The target is holo-[acyl-carrier-protein] synthase from Lactobacillales. Its binding site is largely helical, mixing aromatic and charged side chains beside a glycine-rich loop.

Target sequence: MVFGTGVDNVELSRIQKALTRSERFVEQVLTAVELEKYNSFQSTARKTEFLAGRWAAKEAFSKAYGTGFGKALGMHDLEIKNDELGKPFFTKHPFDGQVHLSISHSNLEAVAFVVLEKN

Starting antibody Fv: VH: QVELVQSGAEVKKPGESLKISCKGSGYTFTDRNIGWVRQAPGKGLEWMGIIYPGHDLTRYSPSFQGQVTISADKSISTAYLQWSSLKASDTAMYYCATVPRDERGLEYWGQGTLVTVSS VL: DIALTQPASVSGSPGQSITISCTGTSSDVFEIFKISWYQQHPGKAPKLMIYDVNMRPSGVSNRFSGSKSGNTASLTISGLQAEDEADYYCSSVDYFSGDMVFGGGTKLTVL

Modelled complex:
Amino acid sequence: MVFGTGVDNVELSRIQKALTRSERFVEQVLTAVELEKYNSFQSTARKTEFLAGRWAAKEAFSKAYGTGFGKALGMHDLEIKNDELGKPFFTKHPFDGQVHLSISHSNLEAVAFVVLEKN
Amino acid sequence: QVELVQSGAEVKKPGESLKISCKGSGYTFTDRNIGWVRQAPGKGLEWMGIIYPGHDLTRYSPSFQGQVTISADKSISTAYLQWSSLKASDTAMYYCATVPRDERGLEYWGQGTLVTVSS
Amino acid sequence: DIALTQPASVSGSPGQSITISCTGTSSDVFEIFKISWYQQHPGKAPKLMIYDVNMRPSGVSNRFSGSKSGNTASLTISGLQAEDEADYYCSSVDYFSGDMVFGGGTKLTVL
């Protein structure tokens, strides 16, 4: 049974502006595990794309979950990895059920879609 | 059609308790969140807090933490705002409004409940 | 921790376009936060006019438009009409703290 769905898109330029204005932005969004992956990228473009994808995915989750971010759900309560085939999935989240995630990018935007499904 | 109907105006003395209500109709109560907004006479809008009926969770603005209690009774699709001990500074108009799960803002507003606290 | 600053008042004549500003002053990542705008006539509940910076809810006239650049969001009302005379509030949510904030409000007078 579907508990909720969420979609979010974010312009890469807005993420890049946040990166240049705040050293703490990356750490506010990414867990330590995600930050290691982020720092492994050599190009600014790839770093921006990765961060935008994780931002969009976490925002989509918060919409599907229905609380937004704050004390009830923090950015670090959510963690995303890629499997062997490169498919993104949440490794950390508070939902008691299944979480489905898809992330897509263009040159201009990252888009993420989340479905929360109760067992 | 989503509708929020609030309880009628109240005239109270300092130190008295009060519980005002906001009844939702035209939607499944747990599919939307309910926020509370205060407007003192001649003043602007102030965010008070929100209840998440689908999670049985409540969040308060820092300015109102410990000052009021936000609650709901899902069986009658009703949210509440209550004070244990009113102060004269609590004189204001109080609005409830729906917040959709994707947080597109305060979509539907109740008509408001005027609370007057005077000695 | 967002603070939103609006001018106290603006005015315009029927048929003109006017713009109401909303400036975020306390968050270095305001660029990525989304903005909503509310209209309030005297004695009435507020009405959502714009969400997600520039999206109009069903039933809101296309004379109302929203935009955002840098730290400033703007509400533009074209073809100003007498019934547009009201108070206008911007609002945003800090996505890290979860706090919602309203601006101080702008009184629009139609001359």

Binder residues carry H: for the heavy chain or L: for the light, numbered sequentially along each chain; target residues have no prefix. All structures and binding outcomes here are computed predictions, not measurements.

## Trial 1

H:Asp102 rests against Lys63, while L:Lys34 forms a salt bridge with Asp8 and sits near the like-charged Lys63. Would the antibody bind better or worse after H:D102Q and L:K34N?

Far worse, by prediction. No reliable pose emerges. Losing the salt bridge may matter, but this pair cannot separate the mutations.

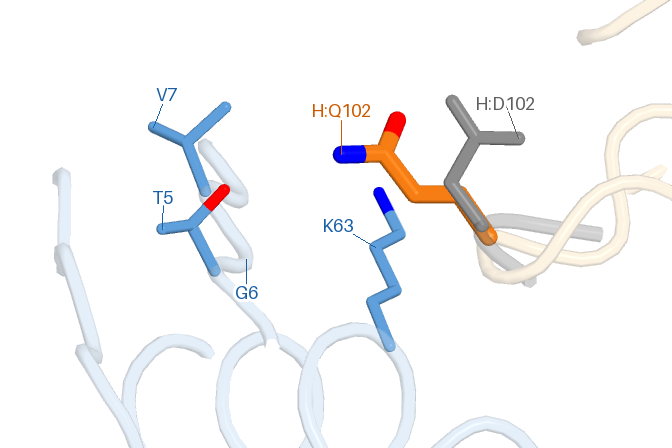
H:D102Q is overlaid on the earlier pose near Thr5, Gly6, Val7 and Lys63, with the old side chain gray, the new orange and target residues blue. Only one of the repeated predictions is pictured each time, with dashes for its possible hydrogen bonds; only those that persist from model to model count as bonds in the text.

## Trial 2

Which way, if any, does binding move when H:D102S alone shortens the side chain touching Lys63?

No real change is predicted. Serine keeps that contact, suggesting the negative charge is dispensable. The starting design remains the current lead.

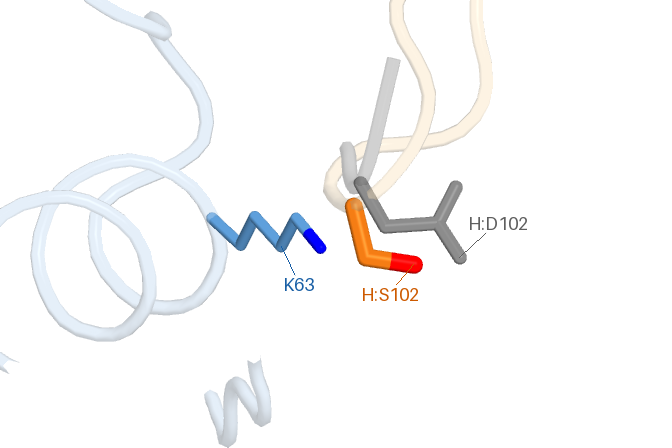
H:D102S is shown beside Lys63.

## Trial 3

H:Glu103 in CDR-H3 hydrogen-bonds to the Gly68 backbone. Would H:E103G make binding worse or better?

Better, in the model, and the mutation is carried forward. Glycine makes no steady contact and a few packing contacts elsewhere disappear, but L:Tyr95 gains a hydrogen bond to Glu59 and L:Asp99 a salt bridge with Lys71. A more flexible loop may let CDR-L3 settle closer.

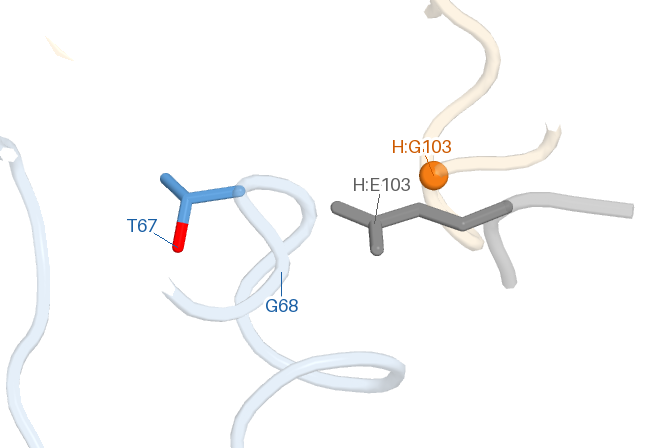
H:E103G is shown with Thr67 and Gly68.

## Trial 4

H:Tyr52 lies against Thr67 and Ala72; H:Arg101 touches Gly66 and hydrogen-bonds to the Ala64 backbone. What is expected of H:Y52R with H:R101E, relative to the current lead?

Binding is likely much impaired, with no dependable pose. Glutamate cannot donate arginine's hydrogen bond, and the tyrosine ring is gone; either loss could be responsible.

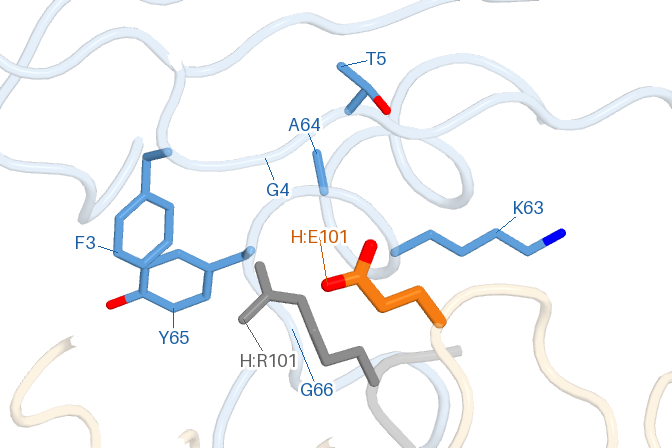
H:R101E is shown near Phe3, Ala64, Tyr65 and Gly66.

## Trial 5

H:His55 contacts Phe3 and Tyr65, hydrogen-bonding to the latter's backbone. L:Ile32 meets Ala18, Phe25 and Trp55. Is binding better or worse after H:H55F and L:I32W?

The prediction is far worse, and the complex cannot be placed confidently. Phenylalanine lacks histidine's hydrogen-bonding nitrogens and tryptophan may be too bulky, though neither explanation is isolated.

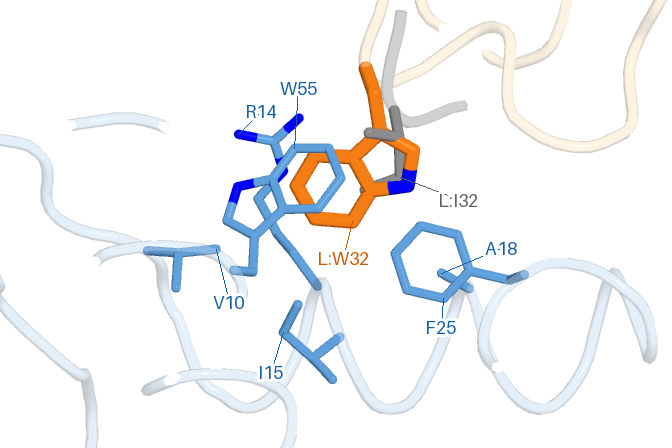
L:I32W is shown among Ile15, Ala18, Phe25 and Trp55.

## Trial 6

H:His55 has those same contacts, and L:Glu31 only grazes Arg14, Lys17 and Arg21. In which direction do H:H55V and L:E31D move binding?

Sharply downward, as computed. Valine still touches Phe3 and Tyr65 but loses the hydrogen bond, aspartate has no steady contact, and light-chain contacts with Ser22, Phe25 and Val29 drop away. The missing bond, the shorter acid or both may be responsible.

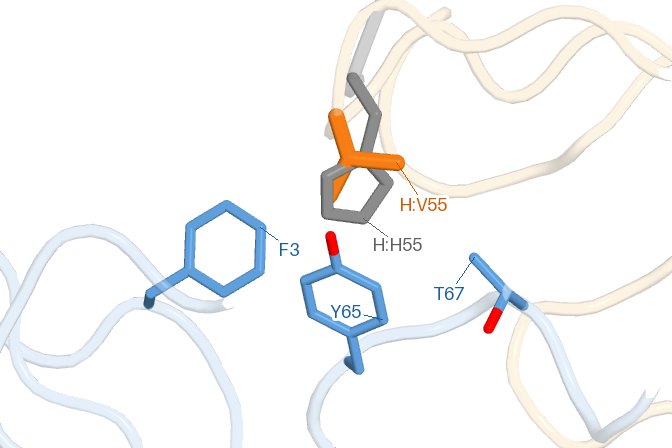
H:H55V is shown with Phe3, Tyr65 and Thr67.

## Trial 7

In CDR-L1, L:Ile32 sits against Ala18, Phe25 and Trp55, while L:Ile35 has no lasting target contact. Would L:I32L with L:I35V weaken or strengthen binding?

Predicted binding strengthens, and both mutations join the current lead. Leucine keeps those neighbours and adds Arg14 and Ile15; valine stays out of contact. Branching farther from the backbone may suit this hydrophobic patch, although an indirect contribution from valine remains possible.

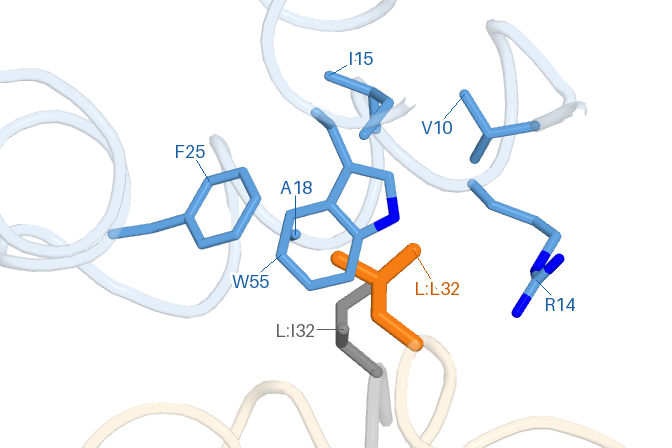
L:I32L is shown among Arg14, Ile15, Ala18, Phe25 and Trp55.

## Trial 8

H:Asp102 still leans on Lys63. How should H:D102Q alone compare with the current lead?

Binding is likely comparable, so aspartate stays. Glutamine keeps the contact and adds a hydrogen bond to the Thr5 backbone without evident benefit. This points toward L:K34N as the problem in trial 1, though the background has since changed.

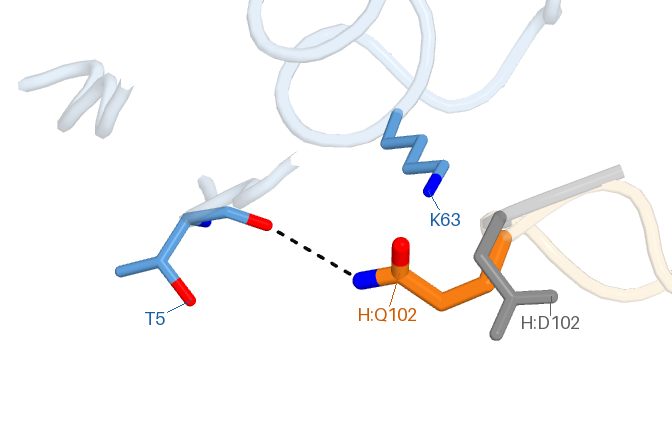
H:D102Q is shown with Thr5 and Lys63.

## Trial 9

L:Phe96 in CDR-L3 nestles among Phe25, Gln28, Val29, Trp55 and Met75. Would the antibody bind better or worse after L:F96Q?

Far worse, the model suggests. Glutamine merely brushes Gln28, and several CDR-L1 contacts vanish. A polar amide is probably a poor substitute for a ring in this mostly hydrophobic pocket.

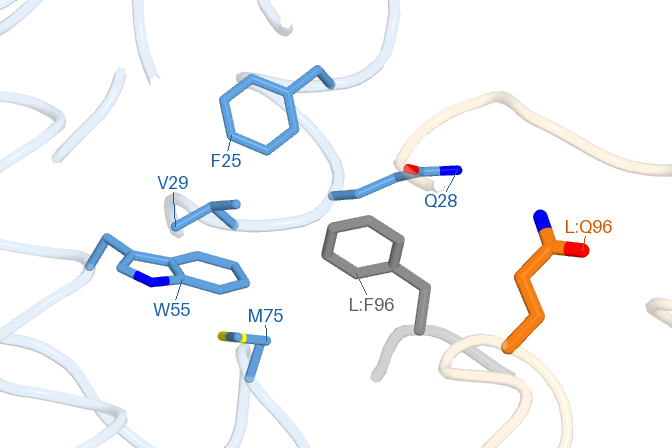
L:F96Q is shown with Phe25, Gln28, Val29, Trp55 and Met75.

## Trial 10

Which way does binding move when L:F96M replaces the same ring with a flexible, nonpolar chain?

Downward, by prediction. Methionine contacts only Gln28, so hydrophobicity alone seems insufficient without the ring's broad, rigid shape.

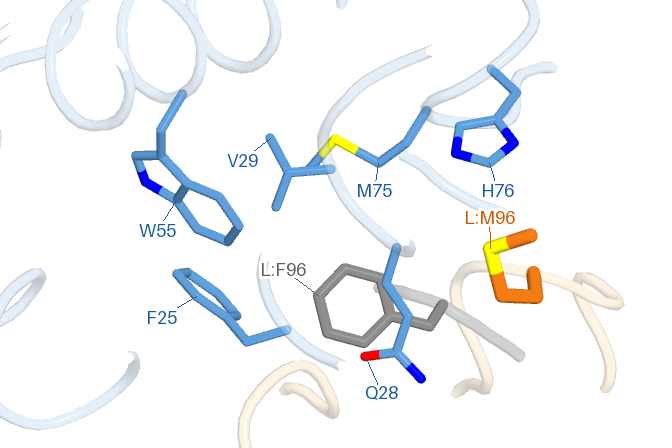
L:F96M is shown with Phe25, Gln28, Val29, Trp55 and Met75.

## Trial 11

L:Val53 in CDR-L2 has no stable contact with the target. Would L:V53D make binding worse or better?

Better, as modelled, and the mutation is kept. Aspartate makes no stable contact either, so the contacts do not explain the gain.

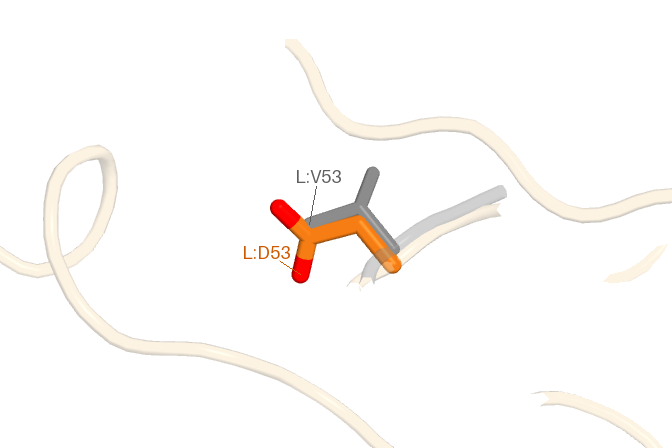
L:V53D is shown with no target residue close enough to draw.

## Trial 12

L:Glu31 now forms a salt bridge with Arg21, and its backbone hydrogen-bonds to Arg14. What outcome is expected for L:E31R?

Binding is likely far weaker than the current lead's. Arginine lies against Lys17 but brings positive charge close to Arg21, plausibly turning attraction into repulsion.

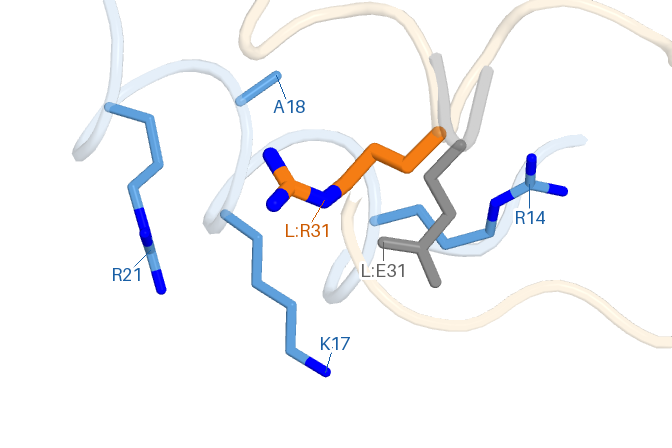
L:E31R is shown with Arg14, Lys17, Ala18 and Arg21.

## Trial 13

L:Leu32 fits against Arg14, Ile15, Phe25 and Trp55. Is binding better or worse after L:L32Y?

Much worse, according to the prediction. Tyrosine touches just Ala18 and Phe25, and L:Phe96 loses contact with Trp55. The space seems too tight for a large ring, consistent with the earlier tryptophan variant.

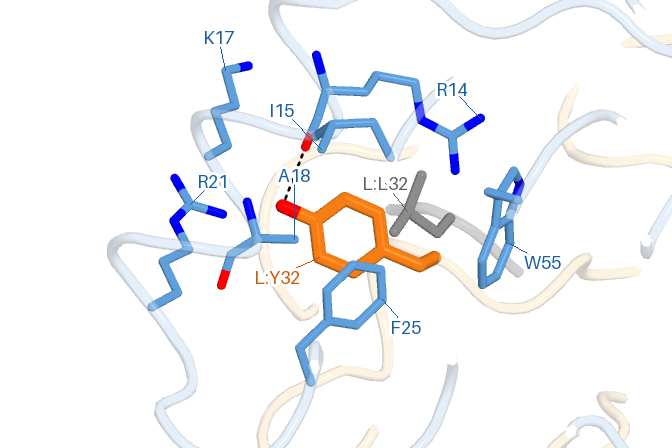
L:L32Y is shown among Arg14, Ile15, Ala18, Phe25 and Trp55.

## Trial 14

L:Asp28 in CDR-L1 rests on Arg21. In which direction, if any, does L:D28H shift binding?

No clear shift is computed, and aspartate is retained. Histidine also rests on Arg21, while L:Glu31 gains a salt bridge with Arg14. The contact apparently does not require an acid.

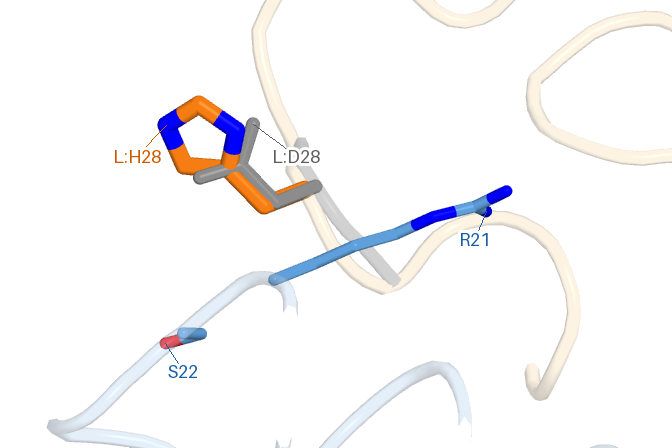
L:D28H is shown with Arg21 and Ser22.

## Trial 15

L:Phe96 still occupies the pocket around Phe25, Trp55 and Met75. Would L:F96R weaken or strengthen binding?

It is predicted to weaken it greatly. Arginine only skims Gln28, and H:Arg59 loses its hold on Lys71 and Ala72. Burying a charge among nonpolar residues is probably too costly.

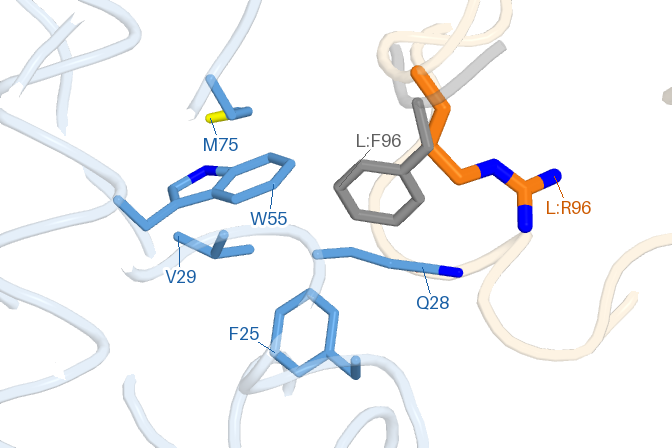
L:F96R is shown with Phe25, Gln28, Val29, Trp55 and Met75.

## Trial 16

L:Asp99 in CDR-L3 forms a salt bridge with Lys71. How should L:D99P compare with the current lead?

Similar binding is expected, so the mutation is not adopted. Proline packs against Lys71, perhaps offsetting the loss of both the salt bridge and the hydrogen bond between the L:Ser97 backbone and that lysine.

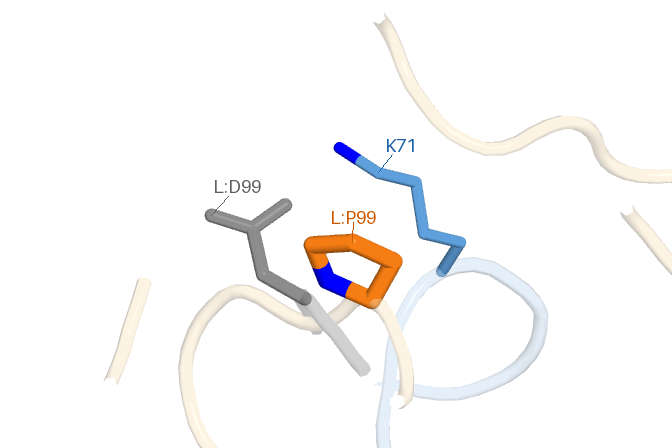
L:D99P is shown beside Lys71.

## What the target wants

The best design carries H:E103G, L:I32L, L:I35V and L:V53D, and is predicted to bind far better than the start.

Final sequence: VH: QVELVQSGAEVKKPGESLKISCKGSGYTFTDRNIGWVRQAPGKGLEWMGIIYPGHDLTRYSPSFQGQVTISADKSISTAYLQWSSLKASDTAMYYCATVPRDGRGLEYWGQGTLVTVSS VL: DIALTQPASVSGSPGQSITISCTGTSSDVFELFKVSWYQQHPGKAPKLMIYDDNMRPSGVSNRFSGSKSGNTASLTISGLQAEDEADYYCSSVDYFSGDMVFGGGTKLTVL

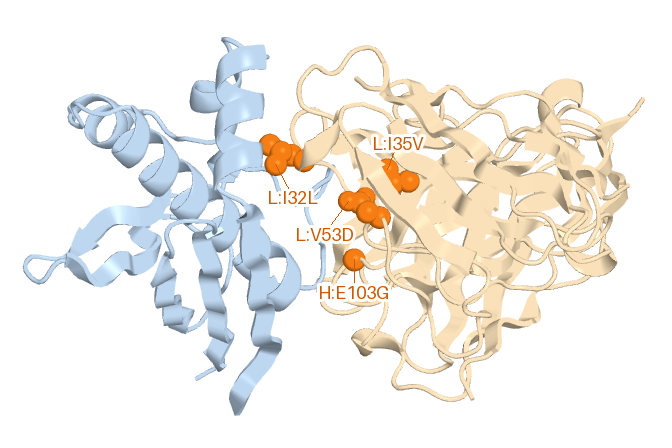
The final complex is shown with the target pale blue, the binder pale orange and the mutated side chains as orange spheres.

The predictions favor closely fitted hydrophobic side chains around Phe25 and Trp55: the aromatic L:Phe96 and the aliphatic L:Leu32, with the acidic L:Glu31 facing Arg21 nearby. On the heavy chain they favor keeping H:Tyr52, H:His55 and H:Arg101 along the stretch from Tyr65 to Ala72, although these are changed only in paired mutations. H:Gly103 and L:Asp53 are preferred despite making no steady contact, while H:Asp102, L:Asp28 and L:Asp99 tolerate the replacements tried.

The predictions argue against replacing the L:Phe96 ring with a flexible or polar chain, putting a bulky aromatic in place of L:Leu32, or reversing the charge of L:Glu31. More tentatively, they also discourage exchanging L:Lys34 for asparagine.